Interviewer: The target is calmodulin from Vitrella brassicaformis: MASAAAAGLSEIVQKQSVEAFKLLDRGSTGMLTAYQIAVAMRSLGHDLADEELDEVIQEYDVHVRGGINLDDFLSLVAKKEENTAEYEKLVHAFQVLDKDGNGFVSKERLKELMTTVGDKYTEGEFDELISEVKISSDGMLDYRELVHLLLRRGD

The starting minibinder is: SDKDEELLILIIEFIKTLIKKIKYARELLKLKDEDDPEERREKIKKYKKYNKKYMKAAEKLAKALEQ

In silico complex, binder last:
């Protein structure tokens, strides 16, 4: 039951998530309302933007059901934990490229590397990848912005 | 140097394969039970391909960084 919904969560995060759910389920109804979901997620380190909360409300039919149950909540936590882990892995890799530690990489250098090495991107794939990332007058891109956009758009 | 260039190649492969793995994992999650079984099989195949490539790239990068 909860094991399938908790797949991909560490034992510690799973315990913390269950505790957060129970704390906010004040009437022991087995459900968290939209506001309670936002508070519970924030306590677990996931500060949901209004748009993200709206998506959760629609995905889980929160208004029809009156909330989400523990299994749905654990699934939501697991999804957000995986996104955080992917964000950190990508940013860390870019940080190794960024010898100066300034938070930027050259667009032209990144394009060259991605289109010529190993499993090559086409120039069209590269252009799509960076399509919403702002490029400075120096030709530099903020790779945290890139990774953030990448993980939000991949829905 | 040759080491710096080798590390750069490994980092780029790690980045590219992780991005592809994420893309195909999400495409697989969008499939419904009623979807074409052959389309489902092809998307599973793509996800498995890039997950394997990602794992190999991650292993190579981890070994290079231990030095």
């Amino acid at each position: 039951m909860a094991s399938a919904a908790a797949a991909g969560l560490s034992e510690i995060v799973q315990k913390q998530s269950v505790e957060a759910f129970k704390l906010l389920d004040r009437g022991s109804t087995g459900m968290l309302t939209a506001y309670q979901i936002a508070v519970a997620m924030r306590s677990l380190g996931h500060d949901l933007a209004d748009e993200e909360l709206d998506e959760v409300i629609q995905e889980y039919d929160v208004h029809v059901r009156g909330g989400i149950n523990l299994d749905d909540f654990l699934s939501l936590v697991a999804k957000k934990e995986e996104n955080t882990a992917e964000y950190e892995k990508l940013v860390h890799a870019f940080q190794v490229l960024d010898k100066d530690g300034n938070g930027f990489v050259s667009k032209e250098r990144l394009k060259e590397l991605m289109t010529t090495v190993g499993d090559k991107y086409t120039e069209g794939e590269f252009d799509e990848l960076i399509s919403e990332v702002k490029i400075s007058s120096d030709g530099m891109l903020d790779y945290r912005e890139l990774v953030h956009l990448l993980l939000r758009r991949g829905d | 140097s040759d080491k710096d260039e080798e590390l750069l190649i490994l980092i780029i492969e790690f980045i590219k394969t992780l991005i592809k793995k994420i893309k195909y994992a999400r495409e697989l999650l969008k499939l419904k039970d009623e979807d074409d079984p052959e389309e489902r099989r092809e998307k599973i195949k793509k996800y498995k391909k890039y997950n394997k490539k990602y794992m190999k790239a991650a292993e190579k990068l981890a070994k290079a960084l231990e030095q």

How does it sit?

Designer: Its first helix lies along a hydrophobic surface of the target. Binder Ile11, Ile12, Phe14, Ile15 and Ile19 meet target residues including Ala93, Phe94, Leu97, Leu113 and Leu150. Binder Glu13 and Lys16 hydrogen-bond to the backbone of the target loop spanning Val117 to Tyr121, and Lys53, on the second helix, pairs with that loop's Asp119. All structures and binding outcomes here are computed, with no measurements behind them. Each candidate is compared with its parent, the best design up to that point.

Interviewer: Is binding impaired by the binder mutation Phe14Asp?

Designer: Yes, severely, the prediction says. Phe14 rests against target Lys89 and Ala93, whereas the aspartate candidate cannot be placed reliably. A short, charged side chain probably cannot replace the ring's broad nonpolar contact.

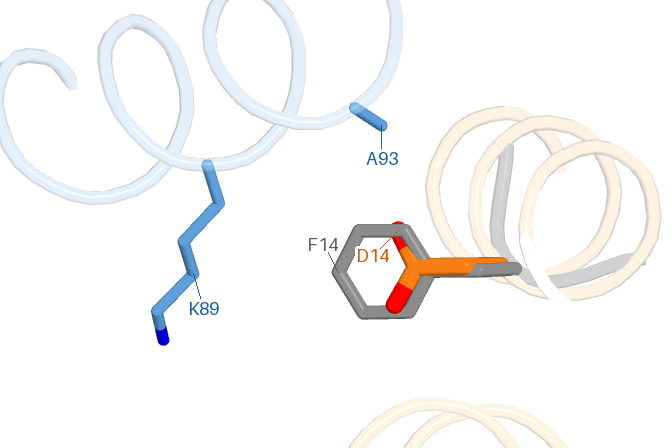
Phe14Asp beside target Lys89 and Ala93, with the old side chain gray, the new one orange and target residues blue. Each close-up shows one of several predicted models, with close polar atoms joined by dashes; the text follows the consensus of the predictions, so the two can differ.

Interviewer: Does Lys16His impair binding?

Designer: Yes, predicted binding falls sharply. Lysine hydrogen-bonds to the backbone of target Met114, Val117 and Asp119. Histidine keeps the first two bonds but loses the third, and binder Lys20 loses contact with target Tyr121. The loop seems to prefer lysine's reach and charged tip.

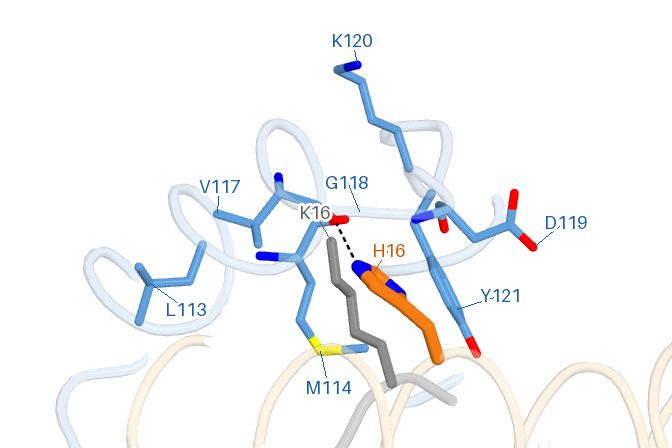
Lys16His with target Met114 and residues Val117 to Tyr121.

Interviewer: What does Asp4Pro do to affinity?

Designer: It leaves predicted affinity about where it was, and the parent stays. Neither residue makes a lasting target contact, and proline is often tolerated near the start of a helix.

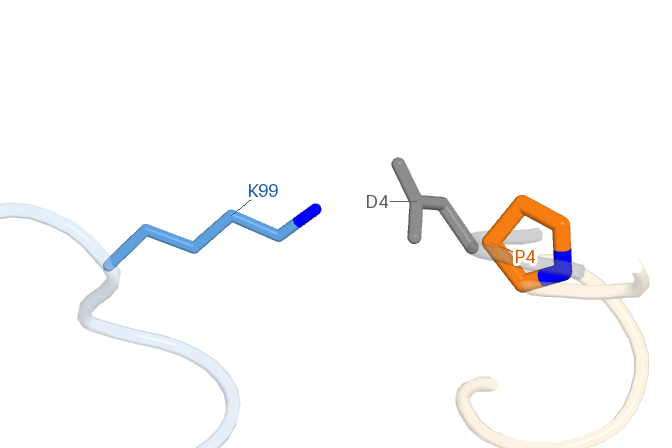
Asp4Pro with target Lys99.

Interviewer: Is it correct to say that Ile11Val outperforms the parent?

Designer: Correct, it is predicted to bind better and becomes the parent. Valine touches the same target residues, Ala93, Val96 and Leu97. Elsewhere, binder Leu18 reaches target Lys89, and binder Lys30 bonds to the backbone of target Gly154. The smaller side chain may let the helix settle differently.

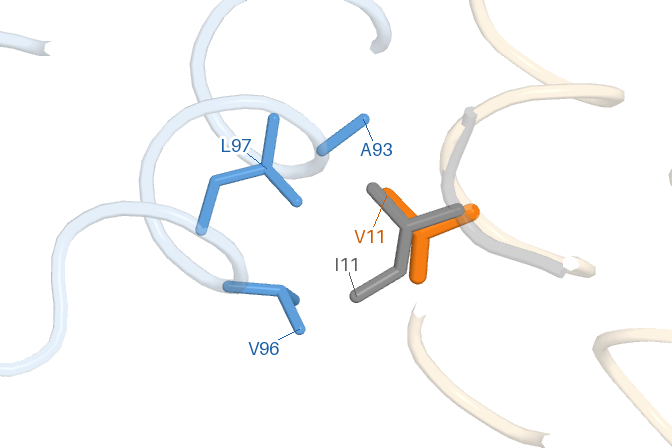
Ile11Val against target Ala93, Val96 and Leu97.

Interviewer: Does Phe14Leu make this a weaker binder?

Designer: Yes, much weaker in the model. Leucine loses target Lys89 and only grazes Ala93, while binder Glu13 loses its contacts with target Gly118 and Asp119. Hydrophobicity alone appears insufficient here, and the ring's size or flat shape probably matters.

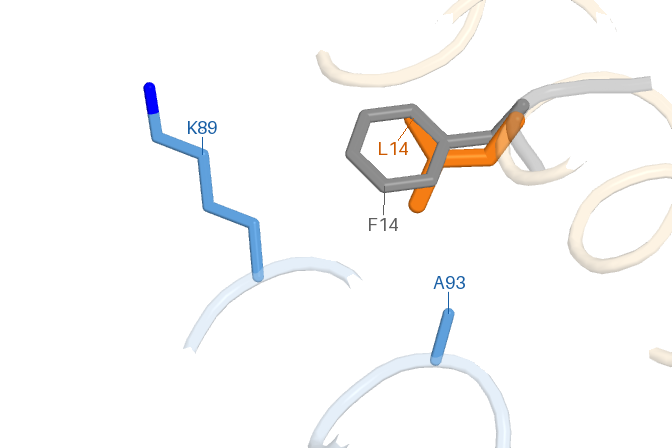
Phe14Leu beside target Lys89 and Ala93.

Interviewer: What's the binding outcome of Glu5Trp, Lys16Arg and Arg26Val together?

Designer: A large predicted reduction. Trp5 gains a contact with target Val117. Arg16 still bonds to the target loop, but no longer to the Asp119 backbone. Val26 touches target Gly154 but cannot make arginine's hydrogen bonds to the backbone of Leu150, Leu151 and Arg153. Either loss could outweigh the new contact.

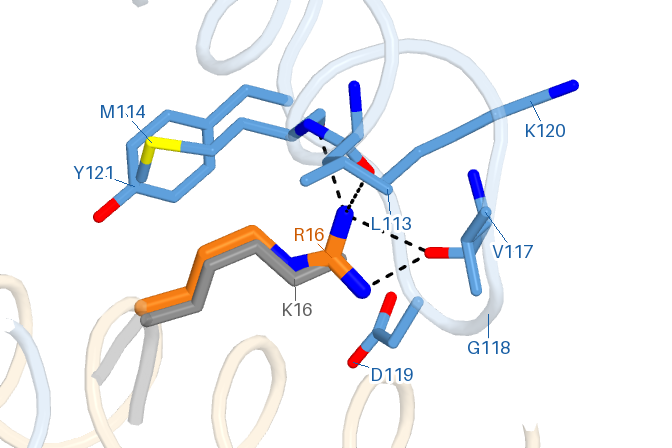
Lys16Arg with target Met114 and residues Val117 to Tyr121.

Interviewer: Is binding impaired by Glu13Arg, Lys16Asp and Arg26Met?

Designer: Yes, it is predicted to be far poorer, with no dependable bound arrangement. All three original residues hydrogen-bond to target backbone. Aspartate at 16 would bring negative charge toward carbonyl oxygens that suit lysine, though its share of the harm cannot be separated.

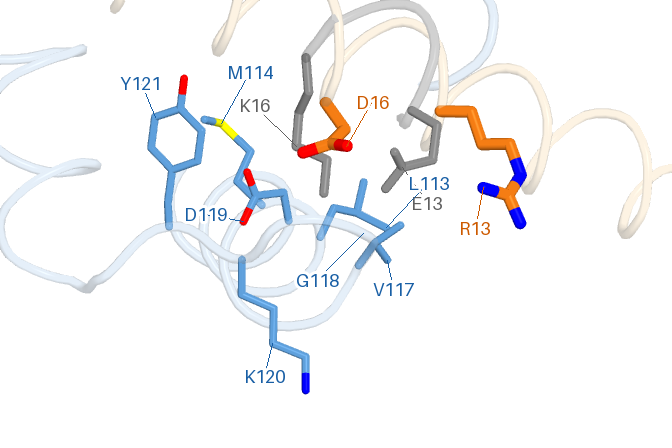
Lys16Asp and Glu13Arg with target Met114 and residues Val117 to Tyr121.

Interviewer: Does Lys20Arg impair binding?

Designer: No, predicted binding is left intact, and the parent stays. Arginine keeps the contact with target Tyr121 and the salt bridge to Glu125, and adds one to Asp119. Binder Lys30 loses its bond to target Gly154. Either positive side chain seems to suit this acidic patch.

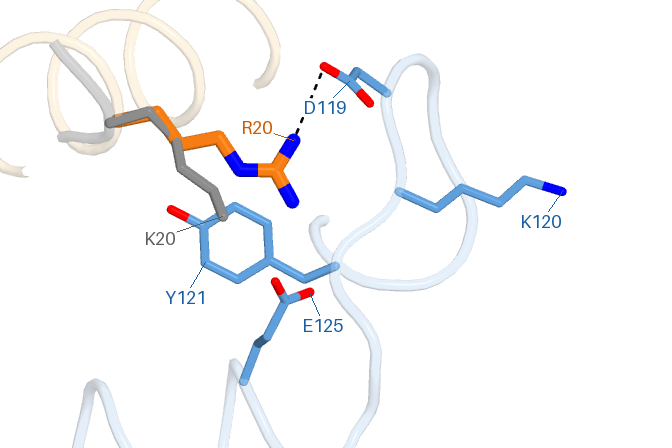
Lys20Arg near target Asp119, Tyr121 and Glu125.

Interviewer: What do Val11Thr and Ala25Arg do to affinity?

Designer: They raise predicted affinity, and both carry forward into a new parent. Threonine, shaped much like valine, keeps the contacts with target Ala93, Val96 and Leu97. Ala25 has no stable partner, whereas arginine forms salt bridges with target Glu82 and Glu86. That pairing could explain the gain despite a few contacts lost elsewhere, but neither mutation is tested alone.

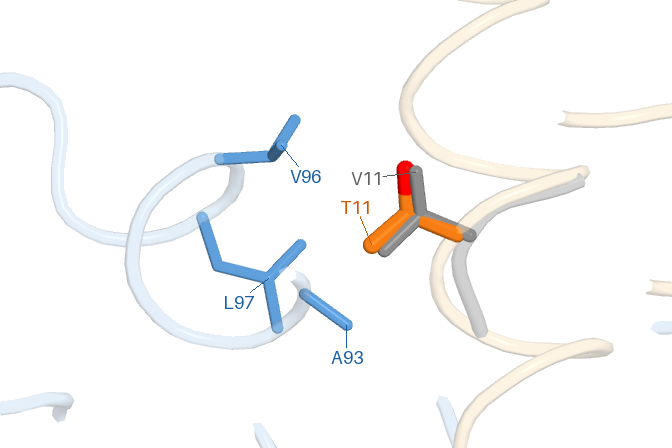
Val11Thr against target Ala93, Val96 and Leu97.

Interviewer: Does the candidate with Ile15Leu, Lys16Tyr and Tyr54Pro outperform the parent?

Designer: No, it is predicted to underperform badly, and its placement is uncertain. In the parent, Ile15 fits against target Ala93, Phe94 and Leu97, Lys16 holds the target loop, and Tyr54 hydrogen-bonds to target Lys89. The mutations put all three interactions at risk, and proline may also disrupt the binder's second helix.

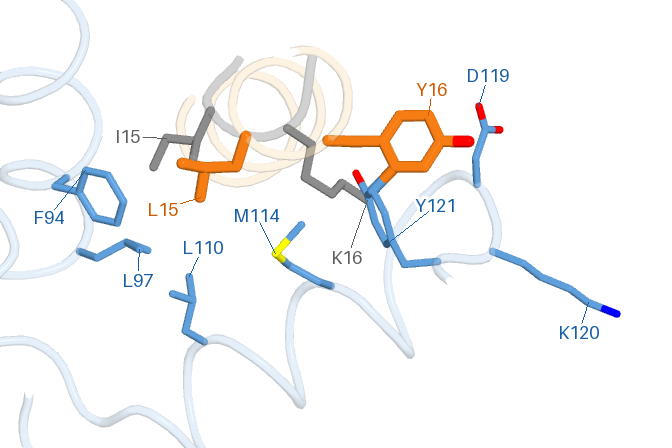
Lys16Tyr and Ile15Leu among target Phe94, Leu97, Met114 and Tyr121.

Interviewer: Do Glu13Arg, Ile15Val and Tyr50Lys make it a weaker binder?

Designer: Yes, far weaker by prediction. Arg13 lacks glutamate's bond to the backbone of target Asp119. Val15 keeps target Phe94 and gains Leu90 but loses Ala93 and Leu97. Position 50 goes from brushing target Asp119 to no lasting contact. Binder Leu8, Ile12 and Ile19 each lose a hydrophobic partner too, suggesting a looser fit along the helix.

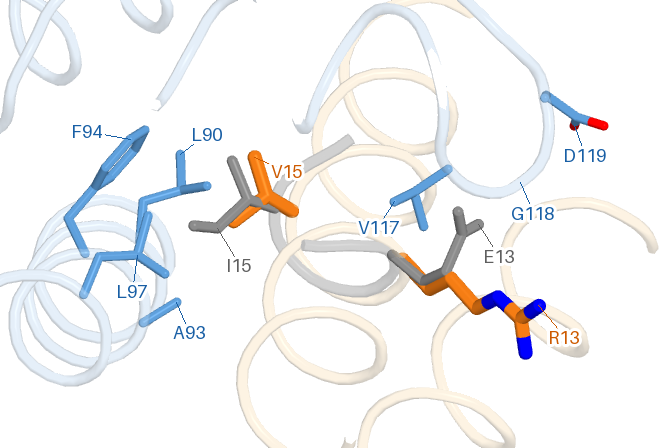
Ile15Val and Glu13Arg near target Leu90, Ala93, Phe94, Leu97 and Asp119.

Interviewer: What's the binding outcome of Phe14Glu with Ile22Tyr?

Designer: A steep predicted reduction, with no trustworthy pose. The ring that covers target Lys89 and Ala93 is gone, and tyrosine may crowd the space Ile22 fills by target Glu86, Leu150 and Leu151. Given the single mutations at 14, losing the ring could be enough.

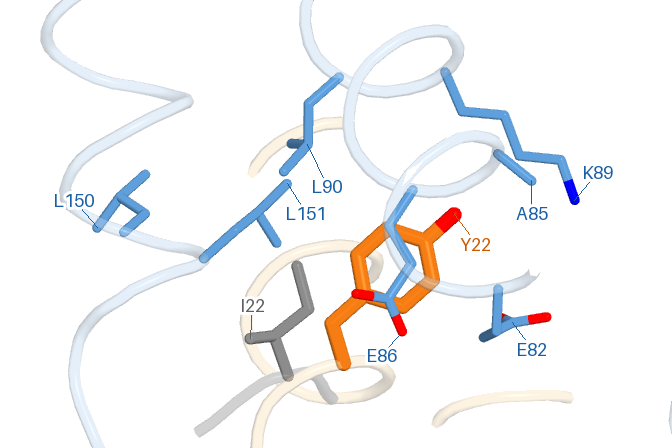
Ile22Tyr near target Glu86, Leu150 and Leu151.

Interviewer: Is binding impaired by Phe14Lys, Arg25Ala and Lys53Tyr?

Designer: Yes, heavily, according to the model, which finds no convincing placement. Besides the ring at 14, the candidate gives up Arg25's salt bridges to target Glu82 and Glu86 and Lys53's to target Asp119. The cost of each is unresolved.

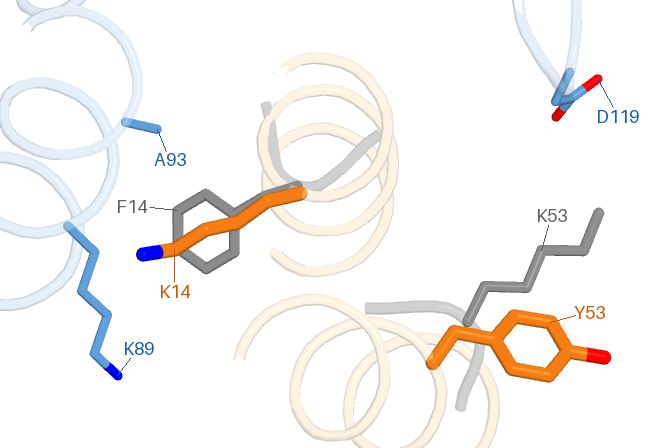
Phe14Lys and Lys53Tyr with target Lys89, Ala93 and Asp119.

Interviewer: Do Ile19Ser, Ile22His and Arg25Lys impair binding?

Designer: Yes, predicted binding drops, and the binder shifts position. Ser19 only skims target Leu129 and Leu150, which isoleucine packs against. His22 trades nonpolar packing for hydrogen bonds to the backbone of target Leu150 and Gly154, and Lys25 makes neither of arginine's salt bridges. New salt bridges near the binder's N-terminus apparently do not compensate.

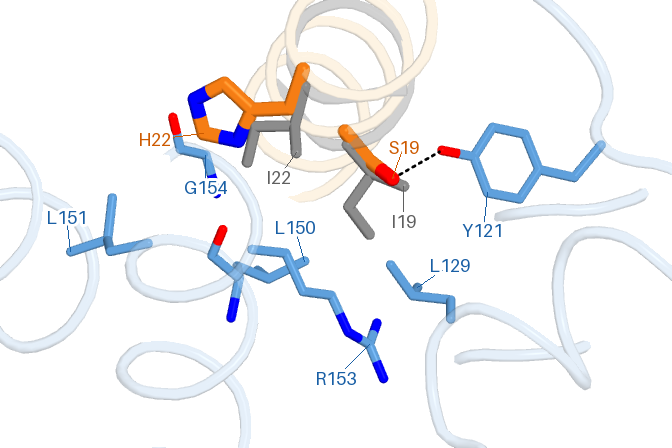
Ile22His and Ile19Ser near target Leu129, Leu150 and Gly154, with the old binder laid onto the new pose.

Interviewer: What do Ile15Tyr and Lys20Glu do to affinity?

Designer: They greatly reduce predicted affinity, and no reliable complex emerges. Tyrosine may be too bulky for isoleucine's place among target Ala93, Phe94 and Leu97. Glutamate at 20 would turn the attraction to target Glu125 into repulsion. Either could be responsible.

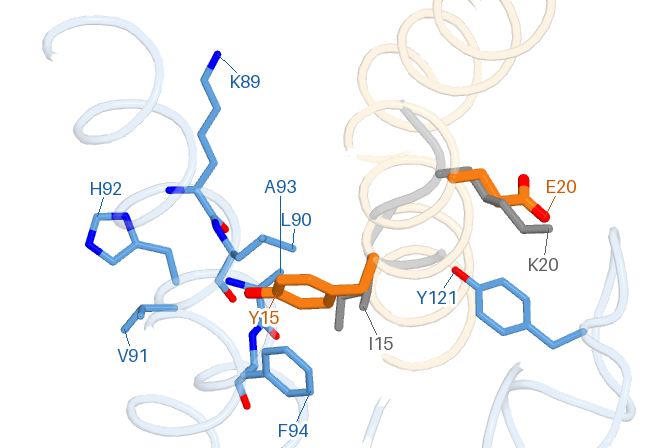
Ile15Tyr and Lys20Glu near target Ala93, Phe94 and Tyr121, with the variant laid onto the earlier design's pose.

Interviewer: Is it correct that Ile19Met, Arg26Gln and Leu29Glu together outperform the parent?

Designer: Correct, predicted binding improves, and all three enter the new parent. Met19 keeps target Leu129 and Leu150 and also reaches Leu90 and Phe94, so its flexible chain may fill that pocket more fully. Gln26 retains the contacts with target Arg153 and Gly154 and adds hydrogen bonds to the backbone of Leu150 and Leu151. Glu29 makes only a glancing contact with target Lys79, where leucine had none. Binder Arg25 and Lys30 also gain hydrogen bonds, to target Asn83 and the Arg153 backbone respectively. The credit belongs to the combination.

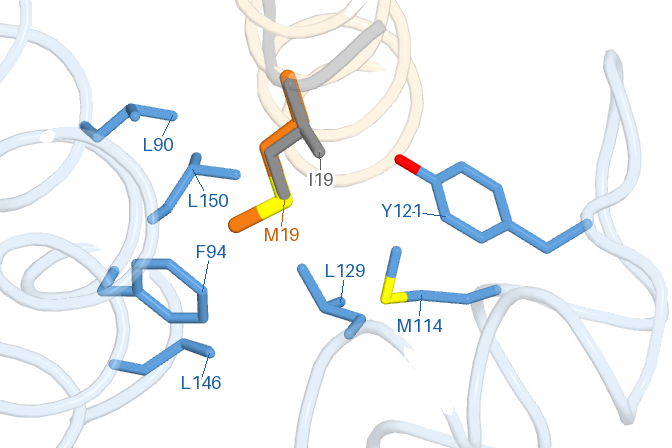
Ile19Met among target Leu90, Phe94, Leu129 and Leu150.

Interviewer: Does Ile9Val make this a weaker binder?

Designer: No, predicted binding is essentially unchanged, so the parent is kept. Both side chains touch target Val117, which binder Ile12 now reaches too. Isoleucine's extra methyl group seems dispensable.

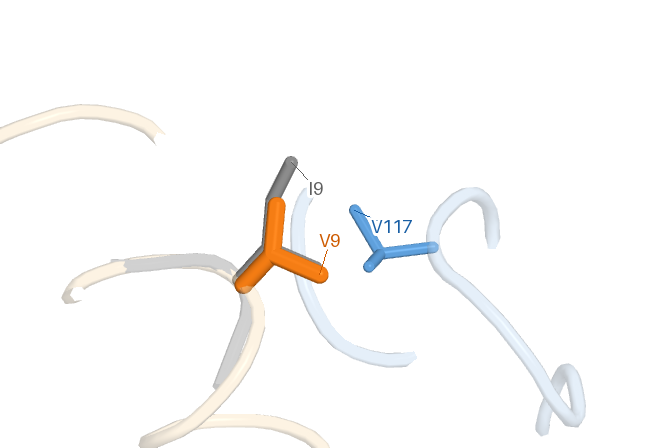
Ile9Val beside target Val117.

Interviewer: What's the binding outcome of Leu18Ile with Met19Glu?

Designer: A predicted reduction, with a shifted pose. Position 18 moves from target Leu90 to Glu86 and Leu151. Glu19 hydrogen-bonds to target Tyr121 instead of filling methionine's pocket, and binder Thr11 and Ile12 lose target Leu97. The candidate carrying Ser19 shifts too, which suggests that a hydrophobic residue here helps seat the helix, though both candidates have other mutations.

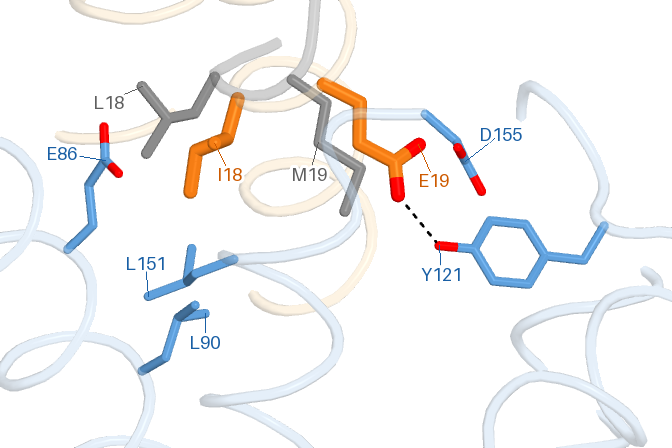
Met19Glu and Leu18Ile near target Glu86, Leu90, Tyr121 and Leu151, with the old binder laid onto the new pose.

Interviewer: Is binding impaired by Leu8Tyr?

Designer: No, it is preserved in the prediction, and the parent stays. Tyrosine keeps leucine's contact with target Leu113, adds Leu97 and hydrogen-bonds to Arg109. The contacts don't explain why this brings no gain.

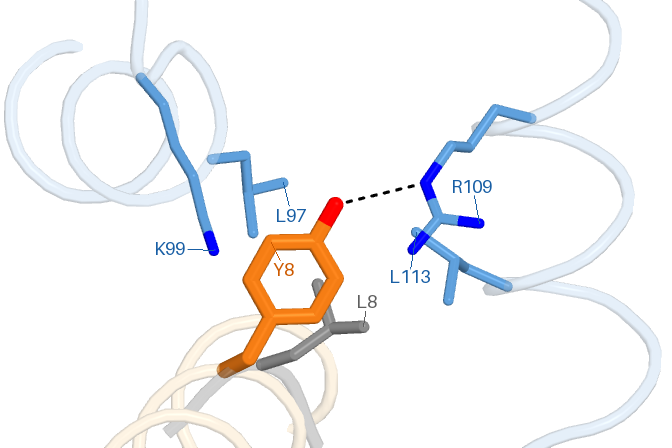
Leu8Tyr near target Leu97, Arg109 and Leu113.

Interviewer: Which design is best overall?

Designer: The one carrying Ile11Thr, reached by way of valine, with Ile19Met, Ala25Arg, Arg26Gln and Leu29Glu. It is predicted to bind far better than the start, and its interface is modelled with confidence.

Its sequence is: SDKDEELLILTIEFIKTLMKKIKYRQELEKLKDEDDPEERREKIKKYKKYNKKYMKAAEKLAKALEQ

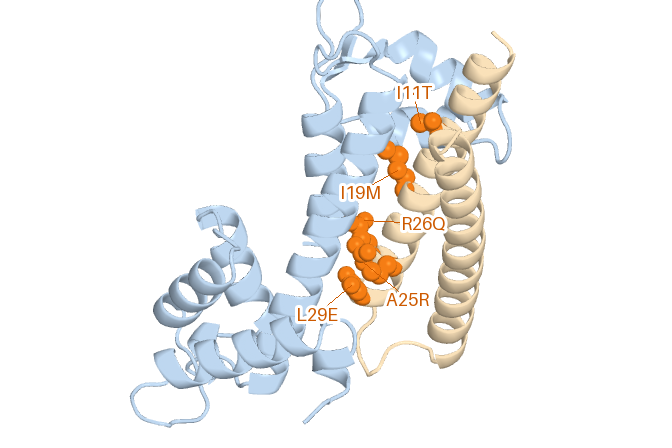
The whole final complex, with the target pale blue, the binder pale orange and side chains that differ from the start as orange spheres.

Interviewer: What does this target want from a binder?

Designer: The predictions favor a helix with a closely fitted nonpolar face. That means phenylalanine at binder position 14 over target Lys89 and Ala93, isoleucine at 15 against Phe94 and Leu97, and a hydrophobic residue such as methionine at 19, reaching Leu129 and Leu150. Binder Ile12, Leu18 and Ile22 complete the face, with a small branched residue at 11.

Around it, they favor Lys16 and Glu13 bonding to the backbone of the target loop, and a positive residue at 20 facing target Glu125. The best design also has Arg25 facing target Glu82 and Glu86, and Gln26 donating hydrogen bonds to target backbone at Leu150 and Leu151. Binder positions 4, 8 and 9 tolerate the substitutions tried, without benefit.

The clearest things to avoid are replacing Phe14 or Lys16, since even single mutations there are costly in the model. Resizing position 15, making 19 polar and reversing the charge at 13 or 20 also look unfavorable, though that evidence comes only from combined mutations.